A nanobody against a Salmonella LacI-family regulator

The target is a LacI-family transcriptional regulator from Salmonella enterica I, possibly a single domain of it: MDLTPTPLDMLVGFSHEKVGQATGEYLLSKGYRRPGLLWTADRRAAQRKQGLCSVLQRHAIHAVPQVDVPLPASLSLGRSGLSQLFDEGTFDVIVCSSDTLAQGAMMEAESRGCASRMI

The starting nanobody, numbered sequentially along its chain, is: QVQLQESGGGSVQAGGSLRLSCVASGSISSIDGMDWYRQAPGKQRELVAGIDNDGTIFYGDFVKGRFTISRDNAKNTVYLQMDSLKPEDTAVYYCAAEEDIGFFDADHYWGHGTQVTVSS

Structure prediction before any mutation:
């Protein structure tokens, strides 16, 4: 991660949980209300999910559908994970914990003719 | 290359306690966090607890205050104190070390695992 040119003392206290909170705030600012999560089973991703879901919960978005995949992430897990999510419901945005999962999910969405947003 | 050596597993009665240890050696300067995972037969490996170099700690929801992760930097050792053990806690417990390859990504090094068996 590239640190910003701002003073480093402003970066102390940033955490994966706070990054997840910022992601949740971003989704809400764009008007998304029906997210689905495609997530890796590692500590840093778990912290980001906790932050994201806490923001969603404060805005009455509960029981967010999600698929957790084993480490390491792969394109095929992105594909199968998205397919599993779509079996569970419909979504206006899909949030992925890693770029590799997002790439696999986009390949699956494209093959199904879906236009869901990936973040 | 990072090597991880777990110890402290064994058999206990329900309600008992165990303390797991994991010693890291090798090229450990690149490691930015250490974790405990567990895997029961037929189940997916799941995160139990983790601690990063800043001391930030994460626990899986099923822990519910029963386990405590801690670290001794002088010994390059991470511990998992496991109290109020239940038969559901029976699993192989793996130590993992994370190497930062990007903010959202990490490589993991794994130990061989130590068996924890909790009998009723």
């Amino acid at each position: 991660m590239d640190l910003t040119p701002t003073p480093l003392d402003m970066l102390v206290g940033f955490s994966h949980e706070k990054v997840g909170q910022a992601t949740g705030e971003y989704l809400l600012s764009k008007g998304y209300r029906r997210p689905g999560l495609l997530w890796t089973a590692d500590r840093r991703a778990a912290q980001r999910k906790q932050g994201l879901c806490s923001v969603l919960q404060r805005h009455a978005i509960h029981a967010v559908p999600q698929v957790d995949v084993p480490l390491p992430a792969s394109l095929s897990l992105g594909r199968s994970g998205l397919s599993q999510l779509f079996d569970e419901g419909t979504f206006d945005v899909i949030v992925c914990s890693s770029d590799t999962l997002a790439q696999g999910a986009m390949m699956e969405a494209e093959s199904r003719g879906c236009a869901s947003r990936m973040i | 290359q990072v090597q991880l050596q777990e110890s402290g597993g064994g058999s206990v009665q329900a309600g008992g306690s165990l303390r797991l240890s994991c010693v890291a050696s090798g090229s450990i300067s690149s490691i930015d966090g250490m974790d405990w995972y567990r895997q029961a037969p037929g189940k997916q490996r799941e995160l139990v607890a983790g601690i990063d170099n800043d001391g930030t700690i994460f626990y899986g929801d099923f822990v519910k205050g029963r386990f405590t992760i801690s670290r001794d930097n002088a010994k390059n050792t991470v511990y998992l104190q496991m109290d109020s053990l239940k038969p559901e806690d029976t699993a192989v417990y793996y130590c993992a070390a994370e190497e930062d390859i990007g903010f959202f990504d990490a490589d993991h090094y794994w130990g061989h695992g130590t068996q924890v068996t909790v009998s009723s």

All structures and changes in binding given here are computed predictions, not measurements.

1. Problem: Binder F58, in CDR2, rests against target R43, A46 and Q47. What is the net effect of F58->Y on binding relative to the starting design, our first reference? Solution: No net effect is predicted, so F58 stays. Tyrosine still lies against R43 and A46 but trades Q47 for Q50. The aromatic ring probably does the work, with the hydroxyl adding little.

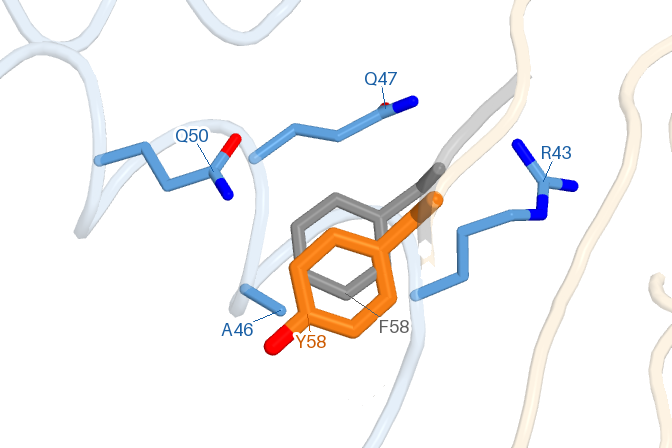
F58->Y beside target R43, A46, Q47 and Q50, with the old side chain gray, the new one orange and target residues blue. These views use one predicted model apiece and draw its polar contacts as dashes; the text goes by what most predictions agree on, which may be fewer bonds.

2. Problem: In the binder's CDR3, F103 lies against target H16 and V19 and hydrogen-bonds through its backbone to target R44, while H108 touches target L71. With F103->L/H108->L, would binding get stronger? Solution: No, it is predicted to weaken, and the reference stands. L108 still meets L71, but L103 has no lasting contact. Binder Y37 exchanges L71 for a hydrogen bond to the target A41 backbone, and binder E98 engages target R43 more closely. Detachment at 103 may be the cost, though neither substitution is tested alone.

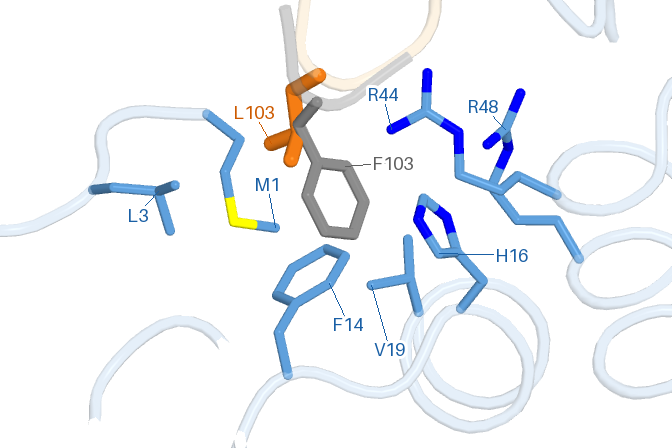
F103->L with nearby target residues including H16, V19 and R44.

3. Problem: Binder E98, in CDR3, forms a salt bridge with target R43. Does E98->Y make a better or a worse binder? Solution: A worse one, by prediction, so E98 stays. Tyrosine packs against and hydrogen-bonds to target R43 and R44, but the salt bridge goes, as do the backbone bonds from binder G102 and F103 to R44. The neutral ring probably sacrifices charge pairing and unsettles the loop.

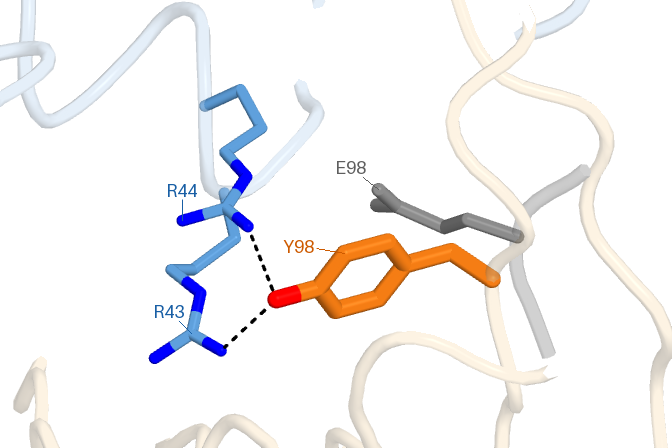
E98->Y with target R43 and R44.

4. Problem: Binder T56, in CDR2, only grazes target Q47. How does T56->V compare with the reference? Solution: It is predicted to outperform it and becomes the new reference. Valine, similar in shape but with a methyl replacing the hydroxyl, also just grazes Q47, so the contacts do not explain the gain.

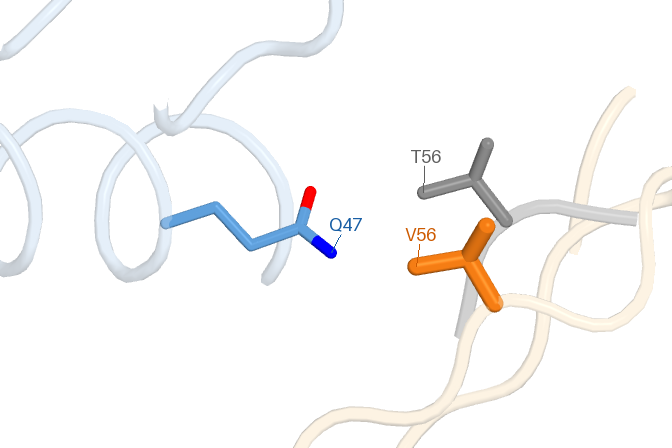
T56->V with target Q47.

5. Problem: Binder D107, in CDR3, has no stable contact with the target. Is D107->Y an upgrade? Solution: No, the prediction is more of a sidegrade, and it is not kept. Tyrosine finds no partner either, which probably explains the indifference. Binder D105 comes near the like-charged target D99 without evident cost.

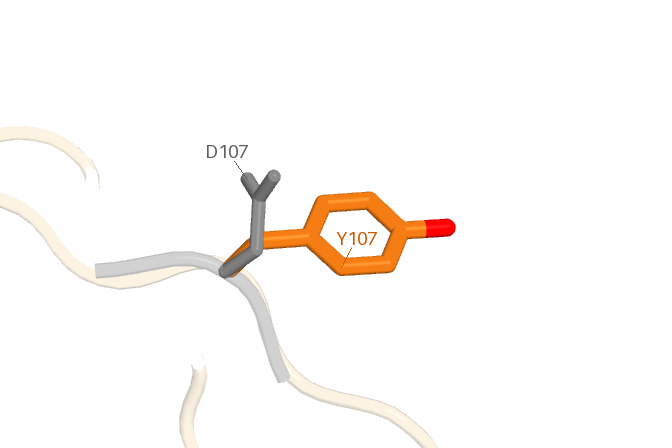
D107->Y, with no target residue close enough to draw.

6. Problem: Binder D52, in CDR2, brushes target R43. What is the net effect of D52->L? Solution: A large predicted loss, so D52 stays. The variant cannot be placed reliably on the target, leaving no contacts to interpret. A larger, hydrophobic side chain may be a poor fit for this spot beside a charged arginine.

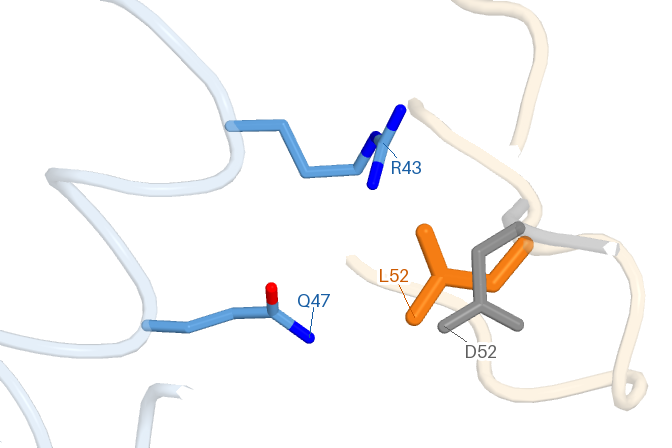
D52->L with target R43 and Q47.

7. Problem: In the binder's CDR3, E99 makes no consistent target contact and A106 lightly touches target R44. With E99->R/A106->S, would binding get stronger? Solution: Yes, it is predicted to, and both substitutions enter the reference. R99 remains unpartnered, and S106 skims target D42 and R44. Binder E98 gains a salt bridge to R44 and binder D100 packs against it, although binder F58 slips off target R43. The pair may settle CDR3 around R44, but neither can be credited individually.

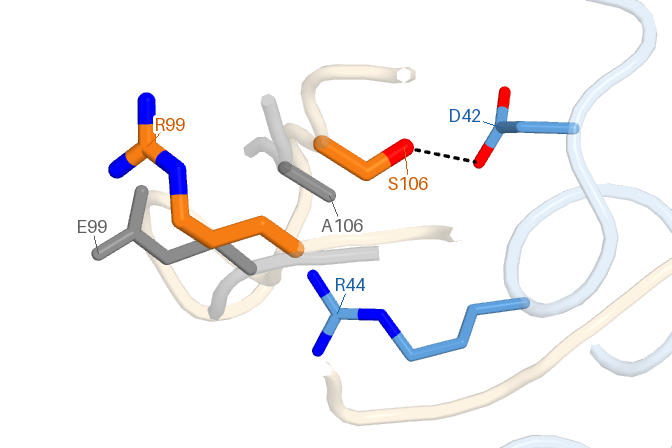
E99->R/A106->S with target D42 and R44.

8. Problem: Binder D52 still makes only glancing contact with target R43. Does D52->S make a better or a worse binder? Solution: Neither; predicted binding is comparable, and D52 is retained. Serine brushes R43 in the same way. Together with round 6, this suggests that small size or polarity matters more here than negative charge.

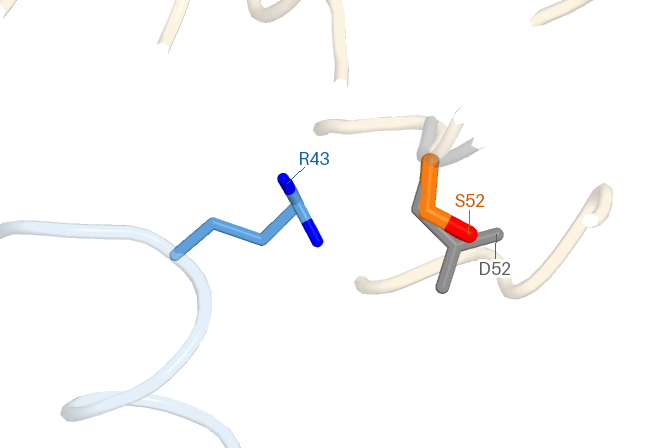
D52->S with target R43.

9. Problem: Binder D100, in CDR3, lies against target R44 and forms a salt bridge with it. How does D100->V compare with the reference? Solution: It is predicted to outperform it and is carried forward. Valine gives up the salt bridge but keeps the packing. Binder E98 now also packs against R44, and binder F58 regains target R43 while leaving target Q50. With E98 already pairing with R44, nonpolar contact along the arginine may be worth more than another acid.

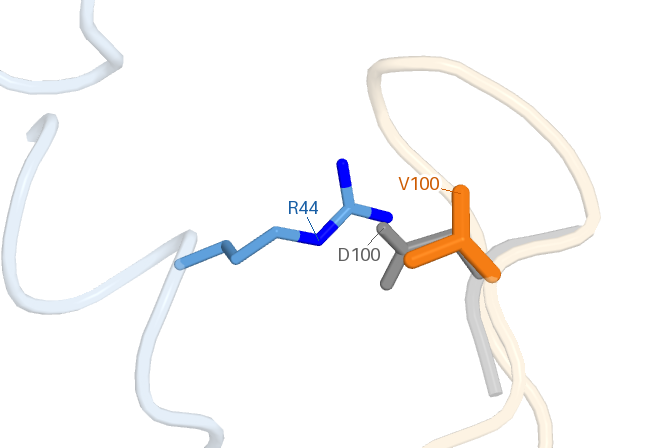
D100->V with target R44.

10. Problem: Binder D105, in CDR3, hydrogen-bonds through its backbone to target R44. Is D105->W an upgrade? Solution: No, it is a large predicted downgrade and is discarded. Tryptophan only skims target R44 and D99, the hydrogen bond disappears, and binder F58 loses target Q47. The bulky ring probably pulls the backbone out of position, and losing a negative charge near R44 may contribute.

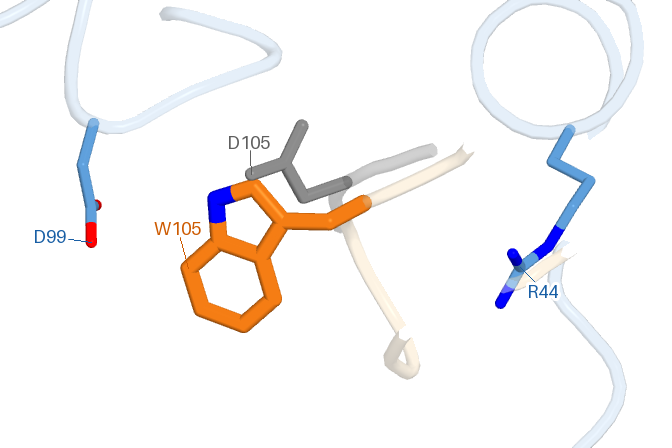
D105->W with target R44 and D99.

11. Problem: Binder G33 in CDR1 and I51 in CDR2 each make marginal contact with target R43. What is the net effect of G33->F/I51->M? Solution: A large predicted loss, leaving the reference unchanged. No trustworthy binding arrangement emerges. A ring in place of glycine could crowd R43, or methionine could disturb the nanobody's own packing; this round cannot separate the two.

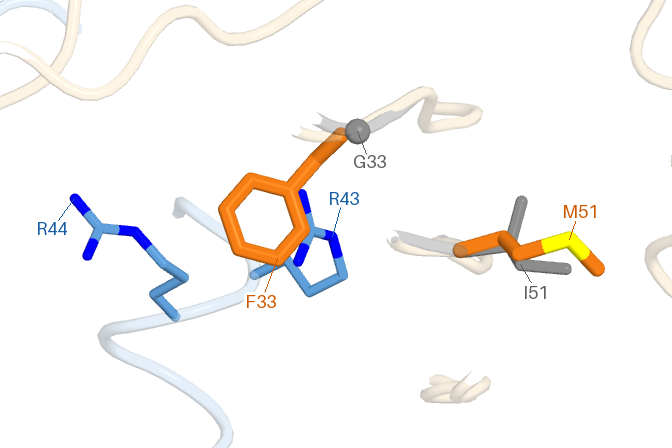
G33->F/I51->M laid onto the earlier design's pose, with target R43 and R44.

12. Problem: Binder F103 packs against target H16 and V19, with its backbone bonded to target R44. With F103->Y, would binding get stronger? Solution: No, it is expected to stay about the same, so F103 remains. Tyrosine preserves those contacts and adds a hydrogen bond to the target F14 backbone. That bond may only repay the cost of taking the hydroxyl out of water.

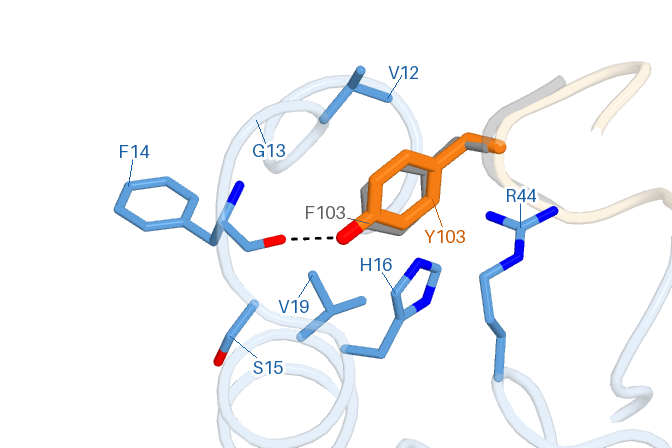
F103->Y with nearby target residues including F14, H16, V19 and R44.

13. Problem: Binder F58 covers target R43, A46 and Q47, and binder G102, in CDR3, makes a backbone hydrogen bond to target R44. Does F58->R/G102->Q make a better or a worse binder? Solution: A far worse one, by prediction, and it is dropped. The nanobody docks differently, with R58 against the like-charged R43 and Q102 lacking any stable contact. Charge repulsion and the loss of glycine's flexibility are both plausible causes.

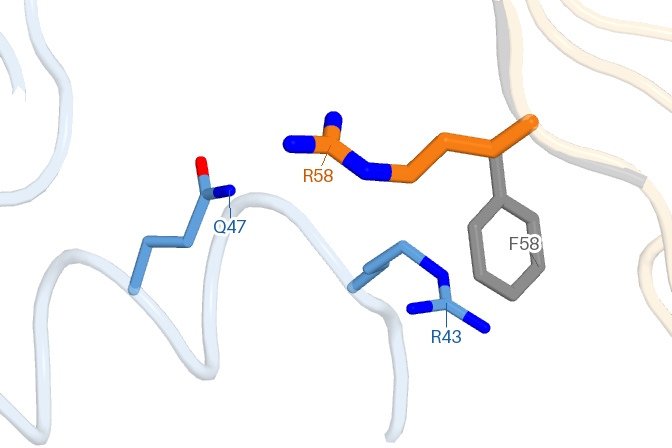
F58->R with target R43 and Q47, the old binder laid onto the new pose.

14. Problem: Binder D32, in CDR1, has no regular partner, while binder F103 contacts target H16, V19 and R44. How does D32->N/F103->K compare with the reference? Solution: It is predicted to match it and is not adopted. N32 brushes target R43 and R44. K103 loses the packing on H16 and V19 but keeps the backbone bond to R44, unlike L103 in round 2. That bond may matter more than the ring, unless N32 is compensating.

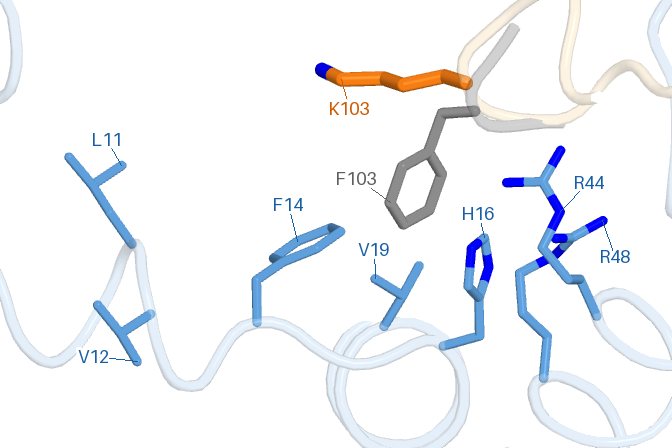
F103->K with nearby target residues including H16, V19, R44 and R48.

15. Problem: Binder S106 lightly touches target D42 and R44. Is S106->L an upgrade? Solution: No, a large downgrade is predicted, so S106 stays. Leucine packs against both residues, but binder G102 and F103 lose their backbone bonds to R44, and binder E98 shifts its packing to target R43. Where alanine and serine fit, leucine probably wedges the loop away.

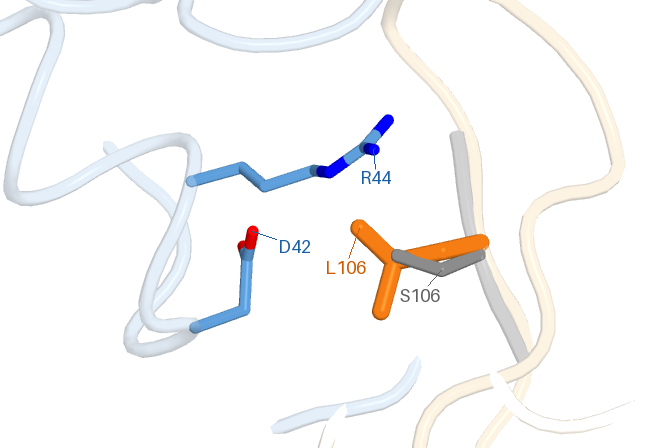
S106->L with target D42 and R44.

16. Problem: Binder F58 rests on target R43, A46 and Q47. What is the net effect of F58->Y in the current reference? Solution: None is predicted, and F58 is kept. As in round 1, tyrosine swaps Q47 for Q50, suggesting that either ring serves despite the intervening substitutions.

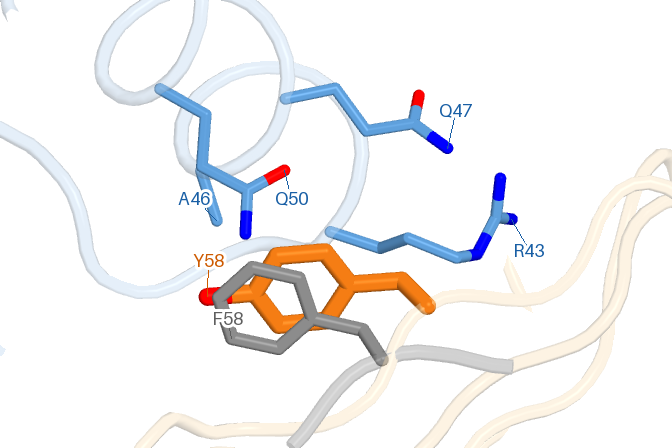
F58->Y with target R43, A46, Q47 and Q50.

17. Problem: Binder D32 makes no persistent target contact. With D32->N alone, would binding get stronger? Solution: No, it is predicted to stay about the same, and the reference holds. Asparagine merely grazes target R43. Its neutrality here suggests that it was not masking a cost of F103->K in round 14.

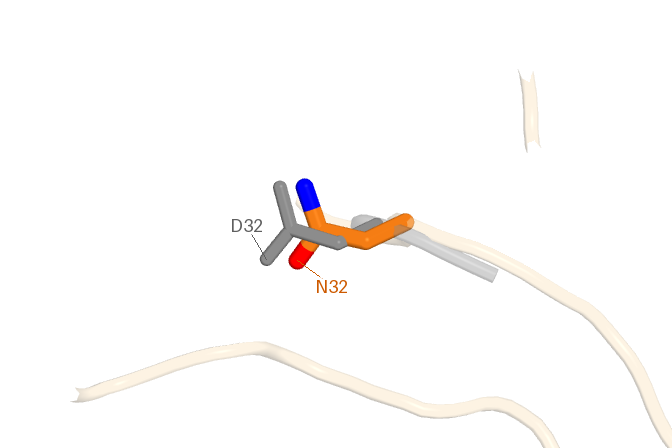
D32->N, with no target residue near enough to draw.

The best design comes from round 9 and carries T56->V/E99->R/D100->V/A106->S. It is predicted to bind far better than the starting nanobody, with moderate confidence in the modelled interface. Its sequence is: QVQLQESGGGSVQAGGSLRLSCVASGSISSIDGMDWYRQAPGKQRELVAGIDNDGVIFYGDFVKGRFTISRDNAKNTVYLQMDSLKPEDTAVYYCAAERVIGFFDSDHYWGHGTQVTVSS

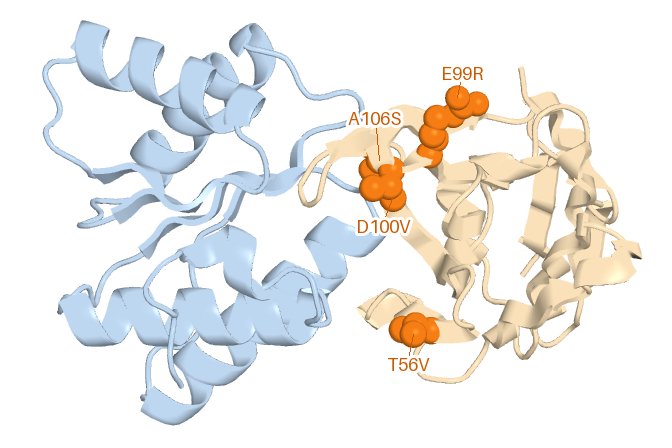
The final complex, with the target pale blue, the binder pale orange and side chains that differ from the start as orange spheres.

The predictions favor a binder built around target R43 and R44. Binder D35 pairs with R43 and E98 with both arginines, while L47 and an aromatic ring at 58 pack against R43. Target R44 is held by the backbone of binder G102, F103 and D105, and its other neighbor, position 100, does better as valine than as aspartate. Around this center, binder Y37, H108 and W110 cover target L71, and binder F104 meets target R48, though none of these is tested alone.

On the binder, the predictions also favor valine at 56, a small polar residue at 52, and a small residue at 106, with R99 and S106 supported only as a pair. Position 103 accepts phenylalanine, tyrosine or lysine, each preserving the backbone bond, and the substitutions tried at 32 and 107 make little difference. The models argue against bulk at 52, 105 or 106, against tyrosine in place of the acid at 98, and against the pairs G33->F/I51->M, F58->R/G102->Q and F103->L/H108->L. Above all, they disfavor new side-chain contacts that cost CDR3 its backbone hold on target R44.